A phenylalanine at the end of a short helix is the landmark of this site on coenzyme PQQ synthesis protein D (PqqD) from Shimia. Side chains from two helices of the starting binder gather around its ring, while a third helix lies along a neighboring hydrophobic patch. Nothing here is measured at the bench: the structures and the effects on binding are all computational predictions.

Target sequence: MKNVGYQNASLCWQAARECSVETNSKGAILTERACGTRHYLNATAAIVYLLCDKCHSTEDIAGFIAEQFSLENLPIDDVQGALDQLQAKGLIQRG

Starting binder: MSEEEEEEIGAPFFAQLLERLNREPFERLERGIERLEGISPERRELLRELLRLWREAYERYAARR

Here is the predicted structure of the unmutated complex.
Amino acid sequence: MKNVGYQNASLCWQAARECSVETNSKGAILTERACGTRHYLNATAAIVYLLCDKCHSTEDIAGFIAEQFSLENLPIDDVQGALDQLQAKGLIQRG
Amino acid sequence: MSEEEEEEIGAPFFAQLLERLNREPFERLERGIERLEGISPERRELLRELLRLWREAYERYAARR
């Protein structure tokens, strides 16, 4: 079955602001370069954020996670939750 | 939850995944990261670092058991 990852760029996620990224054992810390605001991401949010690369839709991100962890179902709700939080903070946007 | 200000957690879902991990999922995740298309080299390296840190955390957790 074909994914829609690069078939419709408007459904793909990308970073909305320039941030430096510091990874750690809990996930990542994003620091906005313009204002210095810090955002603390757990491991789930960190993976999701890093996959917001203009080439992944919500389903693509969930599919990647499900494939690597052999999940029975796509973790759409969990991924969407992380995306919603990142979007609410202004860190990501649709392409 | 009452810890809203400093806790930027998408969900506890990944902690649940770690409880299911053995060593094979880390190897699969490593290969999956290398197979990602279109991702910048900088982001790919960050994913590699994140995976390494998780593996180290998992092994410390497992060693306590």

The landmark is the target's Phe69, met by the binder's Phe14, Leu17, Leu21 and Leu29. Each trial makes one or more replacements in the baseline, meaning the best binder so far. Replaced residues always belong to the binder.

We begin with Leu53 to Ala in the third helix, where the leucine rests against the target's Thr23 and Asn24. The predicted effect on binding is essentially nil, so the baseline stays. Alanine keeps contact with Asn24 but gives up Thr23, which suggests that a large hydrophobic group adds little against this polar edge.

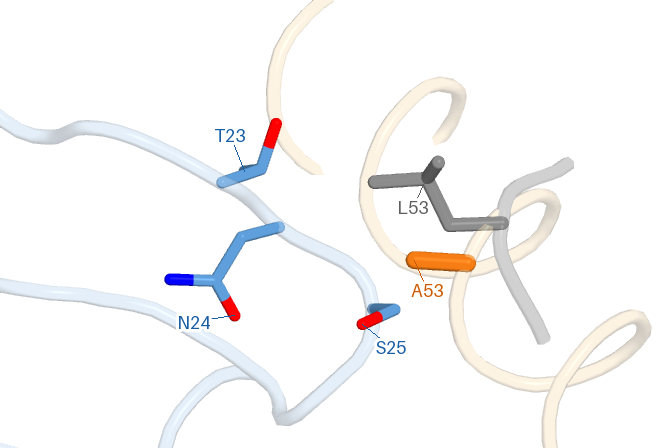
Leu53 to Ala beside the target's Thr23, Asn24 and Ser25, with the old side chain gray, the new one orange and target residues blue. Throughout, dashed lines are the polar contacts of just the one model drawn; the text follows the consensus of the predictions, so the two can differ.

Glu6 to Ala changes a residue in the N-terminal loop that has no lasting contact with the target. The Ala6 form is predicted to grip about as tightly as the baseline and is not kept. Alanine settles against the target's Tyr40, while the binder's Ala11 loses a backbone hydrogen bond to the target's Asn42. Such small gains and losses may simply cancel.

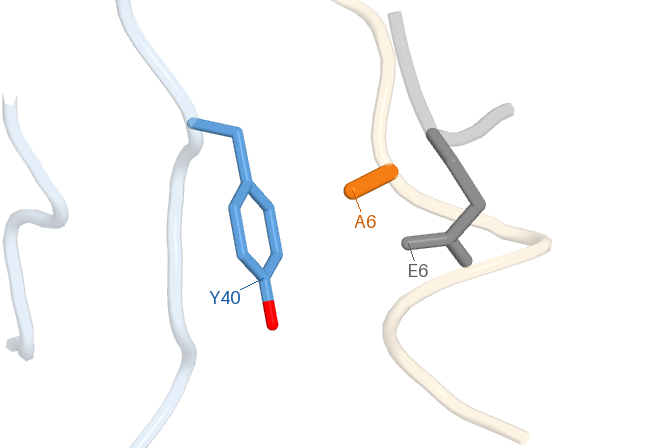
Glu6 to Ala, shown with the target's Tyr40.

The next trial combines Gly38 to His, Leu46 to Met and Leu53 to Arg. Gly38, in a loop, only grazes the target's Asp53 and Cys55. In the third helix, Leu46 lies against the target's Val21 and Leu50, and Leu53 against its Thr23 and Asn24. With these replacements the modelled binder may well bind more avidly, and all three enter the baseline. His38 now rests on Cys55, while Met46 and Arg53 keep their predecessors' partners. The histidine supplies surface that glycine lacks, and arginine plausibly suits a polar edge, but we cannot divide the credit.

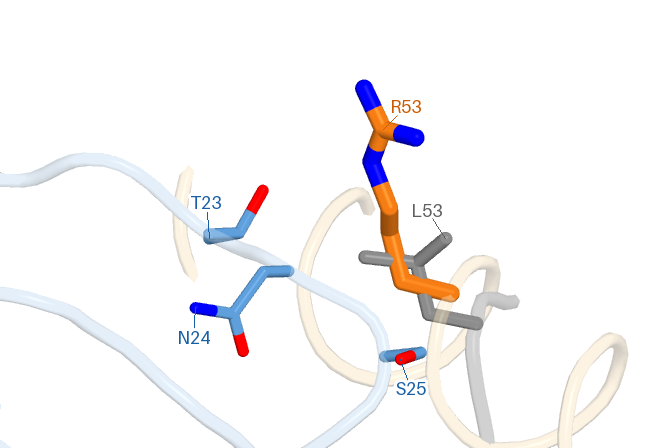
Leu53 to Arg near the target's Thr23, Asn24 and Ser25.

Met46 to Arg puts a charge where methionine covers the target's Val21 and Leu50. The complex is expected to form about as readily, so methionine stays. Arginine keeps both contacts and adds a hydrogen bond to the backbone of Val21. Its long aliphatic stem can probably stand in for methionine, with the new bond merely repaying the cost of taking its charged tip out of water.

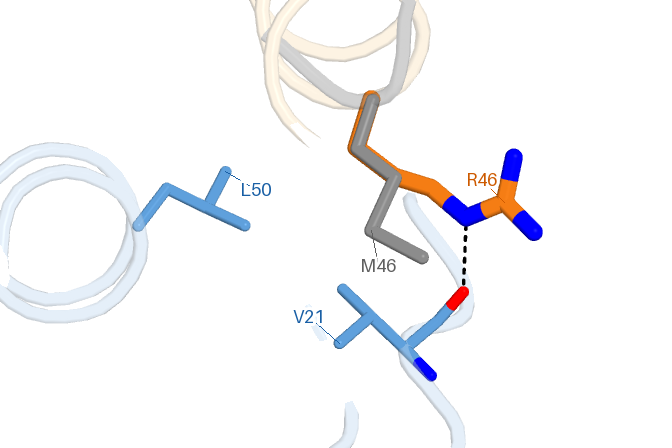
Met46 to Arg against the target's Val21 and Leu50.

Phe14 to Tyr adds a hydroxyl to a first-helix ring that, in this baseline, touches the target's Asn42 and Ala43. Predicted affinity is retained, and the baseline is unchanged. Tyrosine meets the same residues and makes no hydrogen bond to the target, so the hydroxyl seems to be accommodated without being useful.

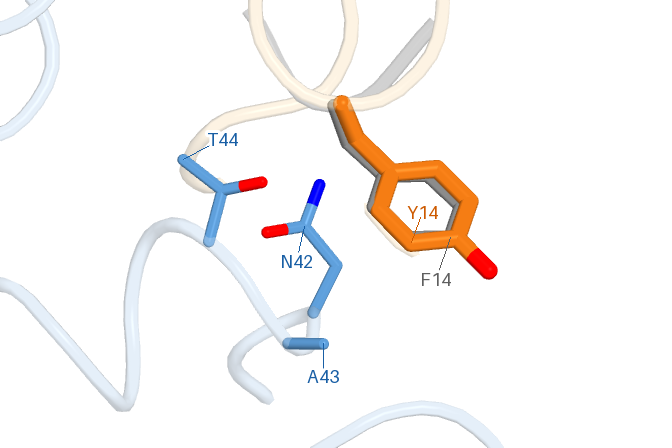
Phe14 to Tyr beside the target's Asn42, Ala43 and Thr44.

Arg43 to Tyr alters a third-helix residue that touches the target's Asp53 and hydrogen-bonds to the backbone of its Tyr49, Leu50 and Cys52. With tyrosine here, the binder is predicted to fall far short of the baseline, and the replacement is dropped. The ring lies against the target's Val21 and Leu50, but the hydrogen bonds are gone. Backbone carbonyls at the end of a helix lack their usual partners, and arginine's positive, hydrogen-donating tip probably satisfies them in a way tyrosine cannot.

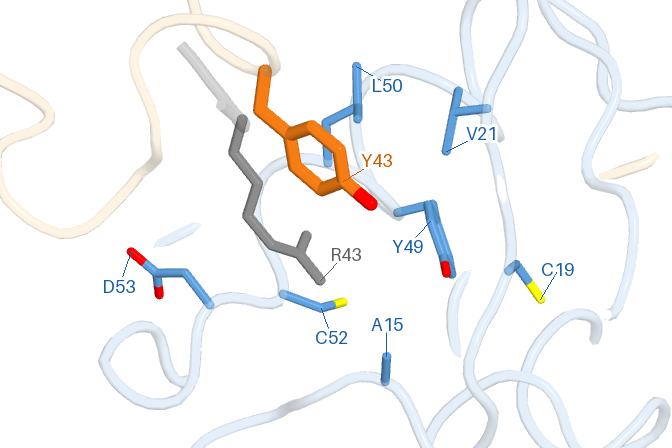
Arg43 to Tyr, with target residues including Val21, Tyr49, Leu50, Cys52 and Asp53.

Phe13 to Leu, in the first helix, replaces a ring nestled among the target's Thr44, Ile65, Pro75, Asp78 and Val79. The computed effect on binding is favorable, and Leu13 joins the baseline. Leucine keeps all these partners except Ile65, and the binder's Ile9 and Gly10 lose backbone hydrogen bonds to the target's Tyr40 and Asn42 region. The contacts alone do not explain the gain, though the smaller side chain may fit the hollow with less strain.

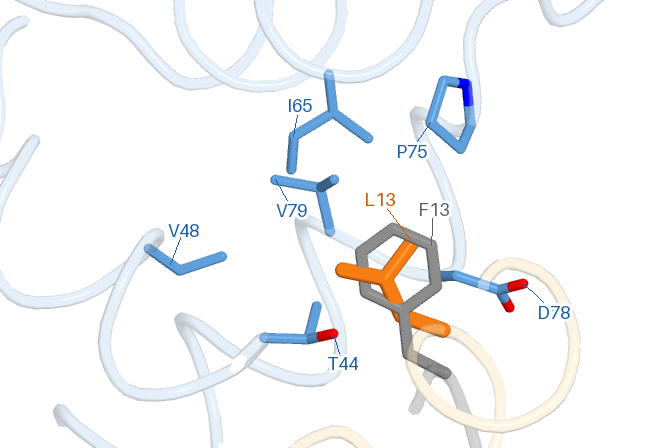
Phe13 to Leu among the target's Thr44, Val48, Ile65, Pro75, Asp78 and Val79.

One turn along the helix, Gln16 to Arg changes a residue that just brushes the target's Leu71, Pro75 and Asp78. The Arg16 form holds the target about as tightly in the prediction, so glutamine remains. Arginine does form a salt bridge with Asp78. Charge pairs at the rim of an interface compete with water, which may be why this one brings no clear benefit.

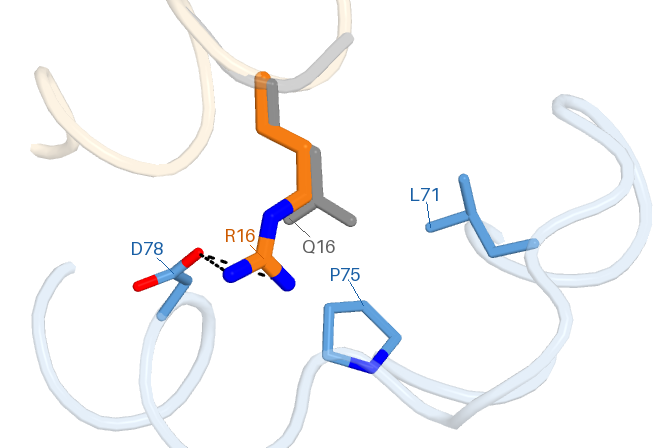
Gln16 to Arg near the target's Leu71, Pro75 and Asp78.

Leu51 to Arg acts on a third-helix residue in only glancing contact with the target's Ile47. The binder is expected to bind much as before, and we keep leucine. Arginine finds no stable partner on the target, and the binder's Leu29 loses touch with the target's Phe69. Position 51 appears to contribute little directly.

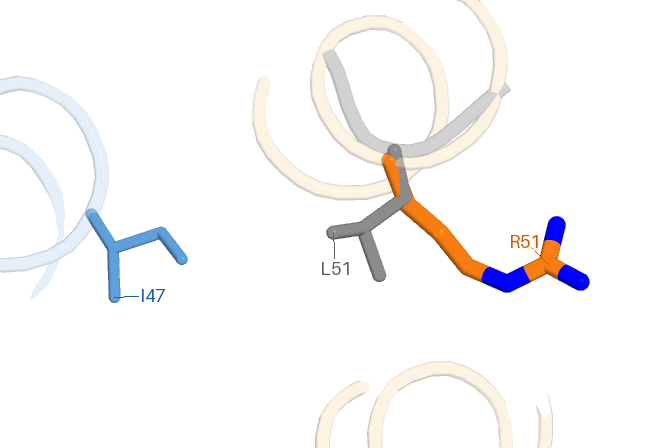
Leu51 to Arg, shown with the target's Ile47.

Leu21 to Tyr, in the loop after the first helix, replaces a side chain pressed against the target's Phe69. The complex is predicted to form far less readily, so Leu21 stays. Tyrosine only skims the target's Phe69 and Leu71, and the binder's N-terminal loop rearranges its hydrogen bonds. The longer, rigid side chain probably cannot tuck in where leucine does: two aromatic rings help each other only when the geometry allows.

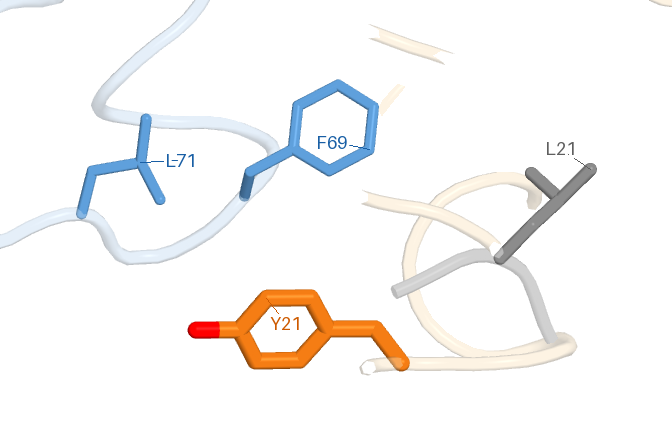
Leu21 to Tyr near the target's Phe69 and Leu71, with the old binder superimposed on the new pose.

Phe14 to Gln exchanges the ring, now lying on the target's Asn42 and Thr44, for a polar amide. Computed affinity holds level, and the baseline keeps phenylalanine. Glutamine touches the same residues and hydrogen-bonds to both, including the backbone of Thr44. Together with the tyrosine result, this suggests that the patch accepts either aromatic cover or polar bonding.

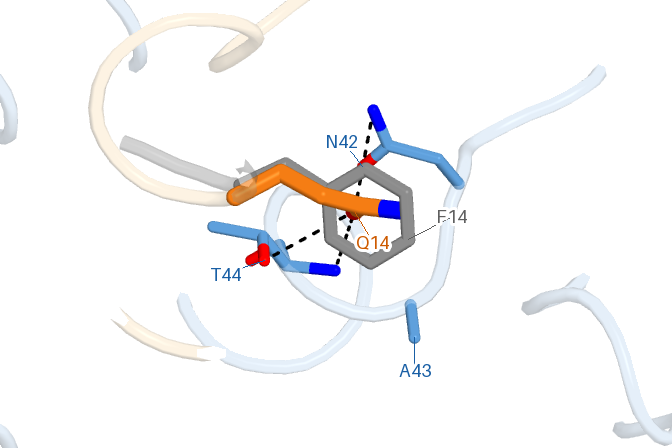
Phe14 to Gln beside the target's Asn42, Ala43 and Thr44.

Pro25 to Ala changes a residue early in the second helix that sits against the target's Phe69. With alanine included, the binder is predicted to outbind the baseline, so Ala25 is carried forward. It still touches Phe69, while the binder's Leu29 loses contact with the target's Phe64. No new contact accounts for the improvement; perhaps removing proline's constraining ring lets the helix settle more comfortably.

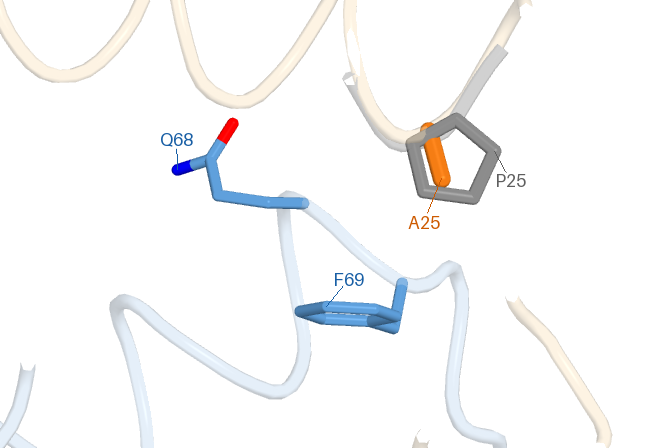
Pro25 to Ala next to the target's Gln68 and Phe69.

Arg28 to Asp reverses a charge in the same helix. The arginine leans on the target's Gln68 and hydrogen-bonds to that residue's backbone and to the target's Ser70. The predicted effect is unfavorable, and Arg28 stays. Aspartate still touches Gln68 but makes neither bond. As at position 43, a long donor reaching the end of a target helix seems valuable, and a short, negative side chain cannot donate to a carbonyl.

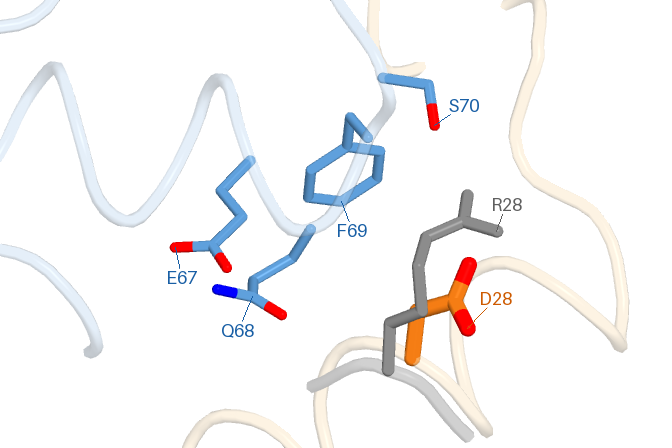
Arg28 to Asp near the target's Glu67, Gln68, Phe69 and Ser70.

Leu17 to Glu, Leu51 to Val and Trp54 to Phe come together in one trial. Leu17, in the first helix, contacts the target's Thr44, Ile65 and Phe69. In the third helix, Leu51 grazes the target's Ile47, and Trp54 spans its Ala43 and Phe69. This form is predicted to grip far less tightly and is set aside. Neither Glu17 nor Val51 holds a contact with the target, and Phe54 touches its Gly27 and Ala43 but no longer Phe69. Placing a charge in a hydrophobic cluster and shrinking the tryptophan are both plausible causes, though the trial isolates none of the replacements.

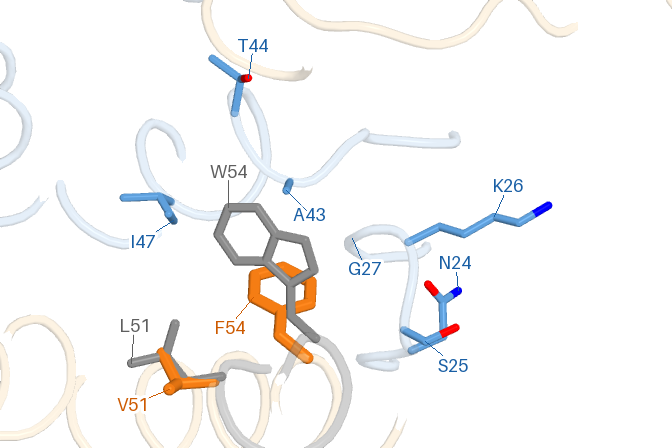
Trp54 to Phe and Leu51 to Val, with target residues including Gly27, Ala43, Thr44 and Ile47.

Ile39 to Tyr enlarges a loop residue that lightly touches the target's Leu50 and Asp53. The modelled binder may well bind just as before, so isoleucine remains. Tyrosine rests on Asp53 and hydrogen-bonds to the backbone of the target's Leu50. The binder's Arg43 already serves this helix end, so another donor may have little to add.

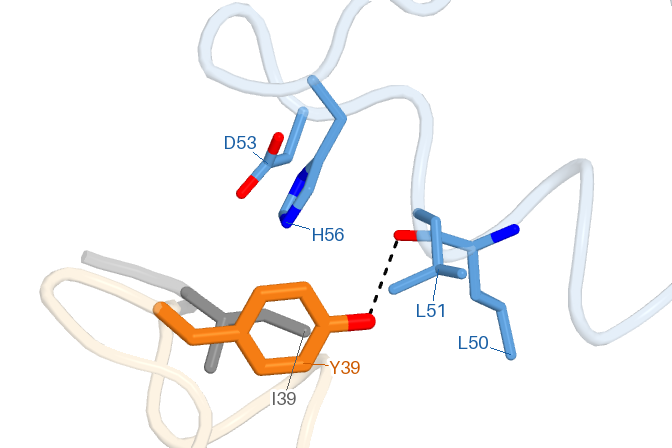
Ile39 to Tyr near the target's Leu50, Leu51, Asp53 and His56.

Arg60 to Leu, late in the third helix, removes a charge that scarcely reaches the target's Ser25. The complex is expected to form about as readily, and the baseline stands. Leucine makes no persistent contact with the target, consistent with a position outside the working interface.

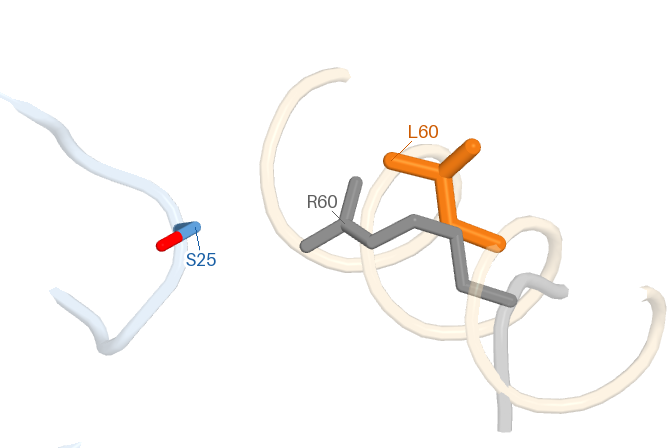
Arg60 to Leu, shown with the target's Ser25.

Leu50 to Thr changes a residue in the middle of the third helix, seated among the target's Thr23, Gly27, Ala43, Ala46 and Ile47. Predicted affinity is greatly diminished, and leucine is kept. Threonine makes only faint contact with the target's Thr23, Ala43, Ala46, Ile47 and Leu50. The small glycine and alanines leave a recess that leucine fills, and a shorter, partly polar side chain probably leaves it underfilled.

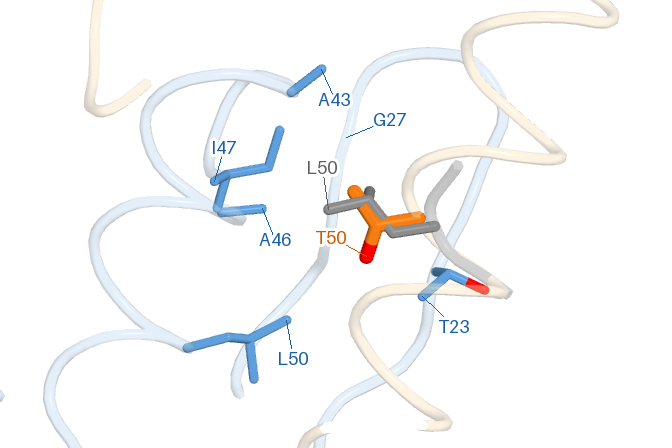
Leu50 to Thr among the target's Thr23, Gly27, Ala43, Ala46, Ile47 and Leu50.

Leu13 to Phe restores the original first-helix residue, now alongside Ala25, where leucine touches the target's Pro75, Asp78 and Val79. With phenylalanine, the binder is predicted to underperform the baseline by a wide margin, so Leu13 stays. The ring adds contacts with the target's Thr44 and Ile65, while the binder's Glu8 and Ile9 change their bonding around the target's Asn42. Both directions of this exchange favor leucine, perhaps because it fits better. Touching more residues need not make a better design.

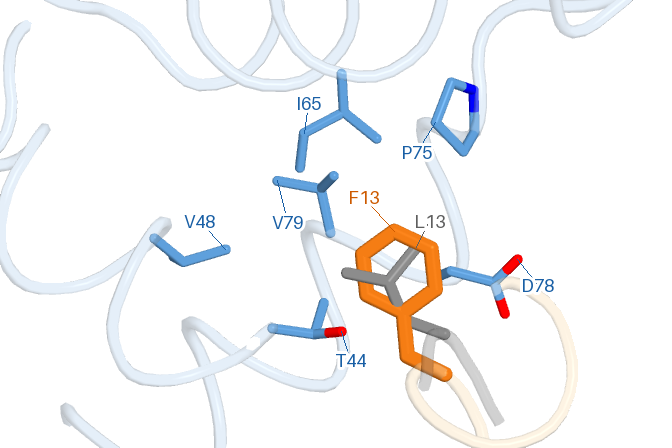
Leu13 to Phe among the target's Thr44, Val48, Ile65, Pro75, Asp78 and Val79.

The best design overall carries Phe13 to Leu, Pro25 to Ala, Gly38 to His, Leu46 to Met and Leu53 to Arg. It is predicted to bind far better than the starting binder, and its interface is modelled with confidence.

Final binder: MSEEEEEEIGAPLFAQLLERLNREAFERLERGIERLEHISPERREMLRELLRRWREAYERYAARR

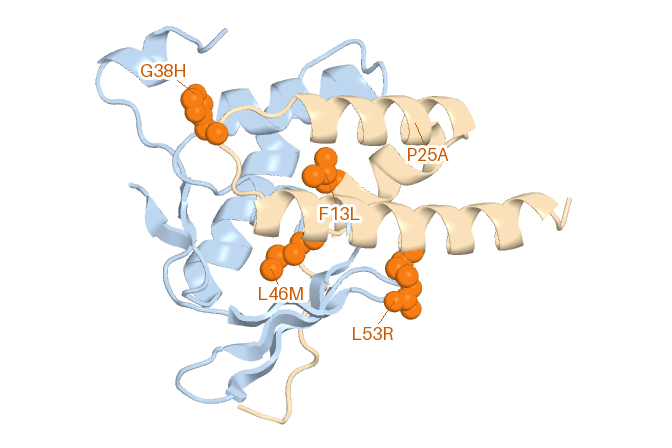
The whole final complex, with the target pale blue, the binder pale orange and side chains that differ from the start as orange spheres.

For this target, the predictions favor well-fitted hydrophobic side chains at the center. Binder position 50 wants leucine in the recess by the target's Ala46 and Ile47, and position 13 wants leucine rather than phenylalanine by its Pro75 and Val79. Around the target's Phe69, they favor the binder's Leu21 and Ala25, with Leu17 and Trp54 worth preserving although neither is tested alone. They also favor arginine at binder positions 28 and 43, donating hydrogen bonds to the backbone at the target's helix ends, near Gln68 and Leu50 respectively. The binder's His38, Met46 and Arg53 are supported only as a group.

Binder positions 6, 14, 16, 39, 46, 51, 53 and 60 tolerate at least some change, and extra hydrogen bonds or salt bridges among them bring no clear predicted gain. The things to avoid are aromatic bulk at 13 or 21, a short polar residue at 50, and replacing the arginine at 28 or 43 with a side chain that cannot make its bonds.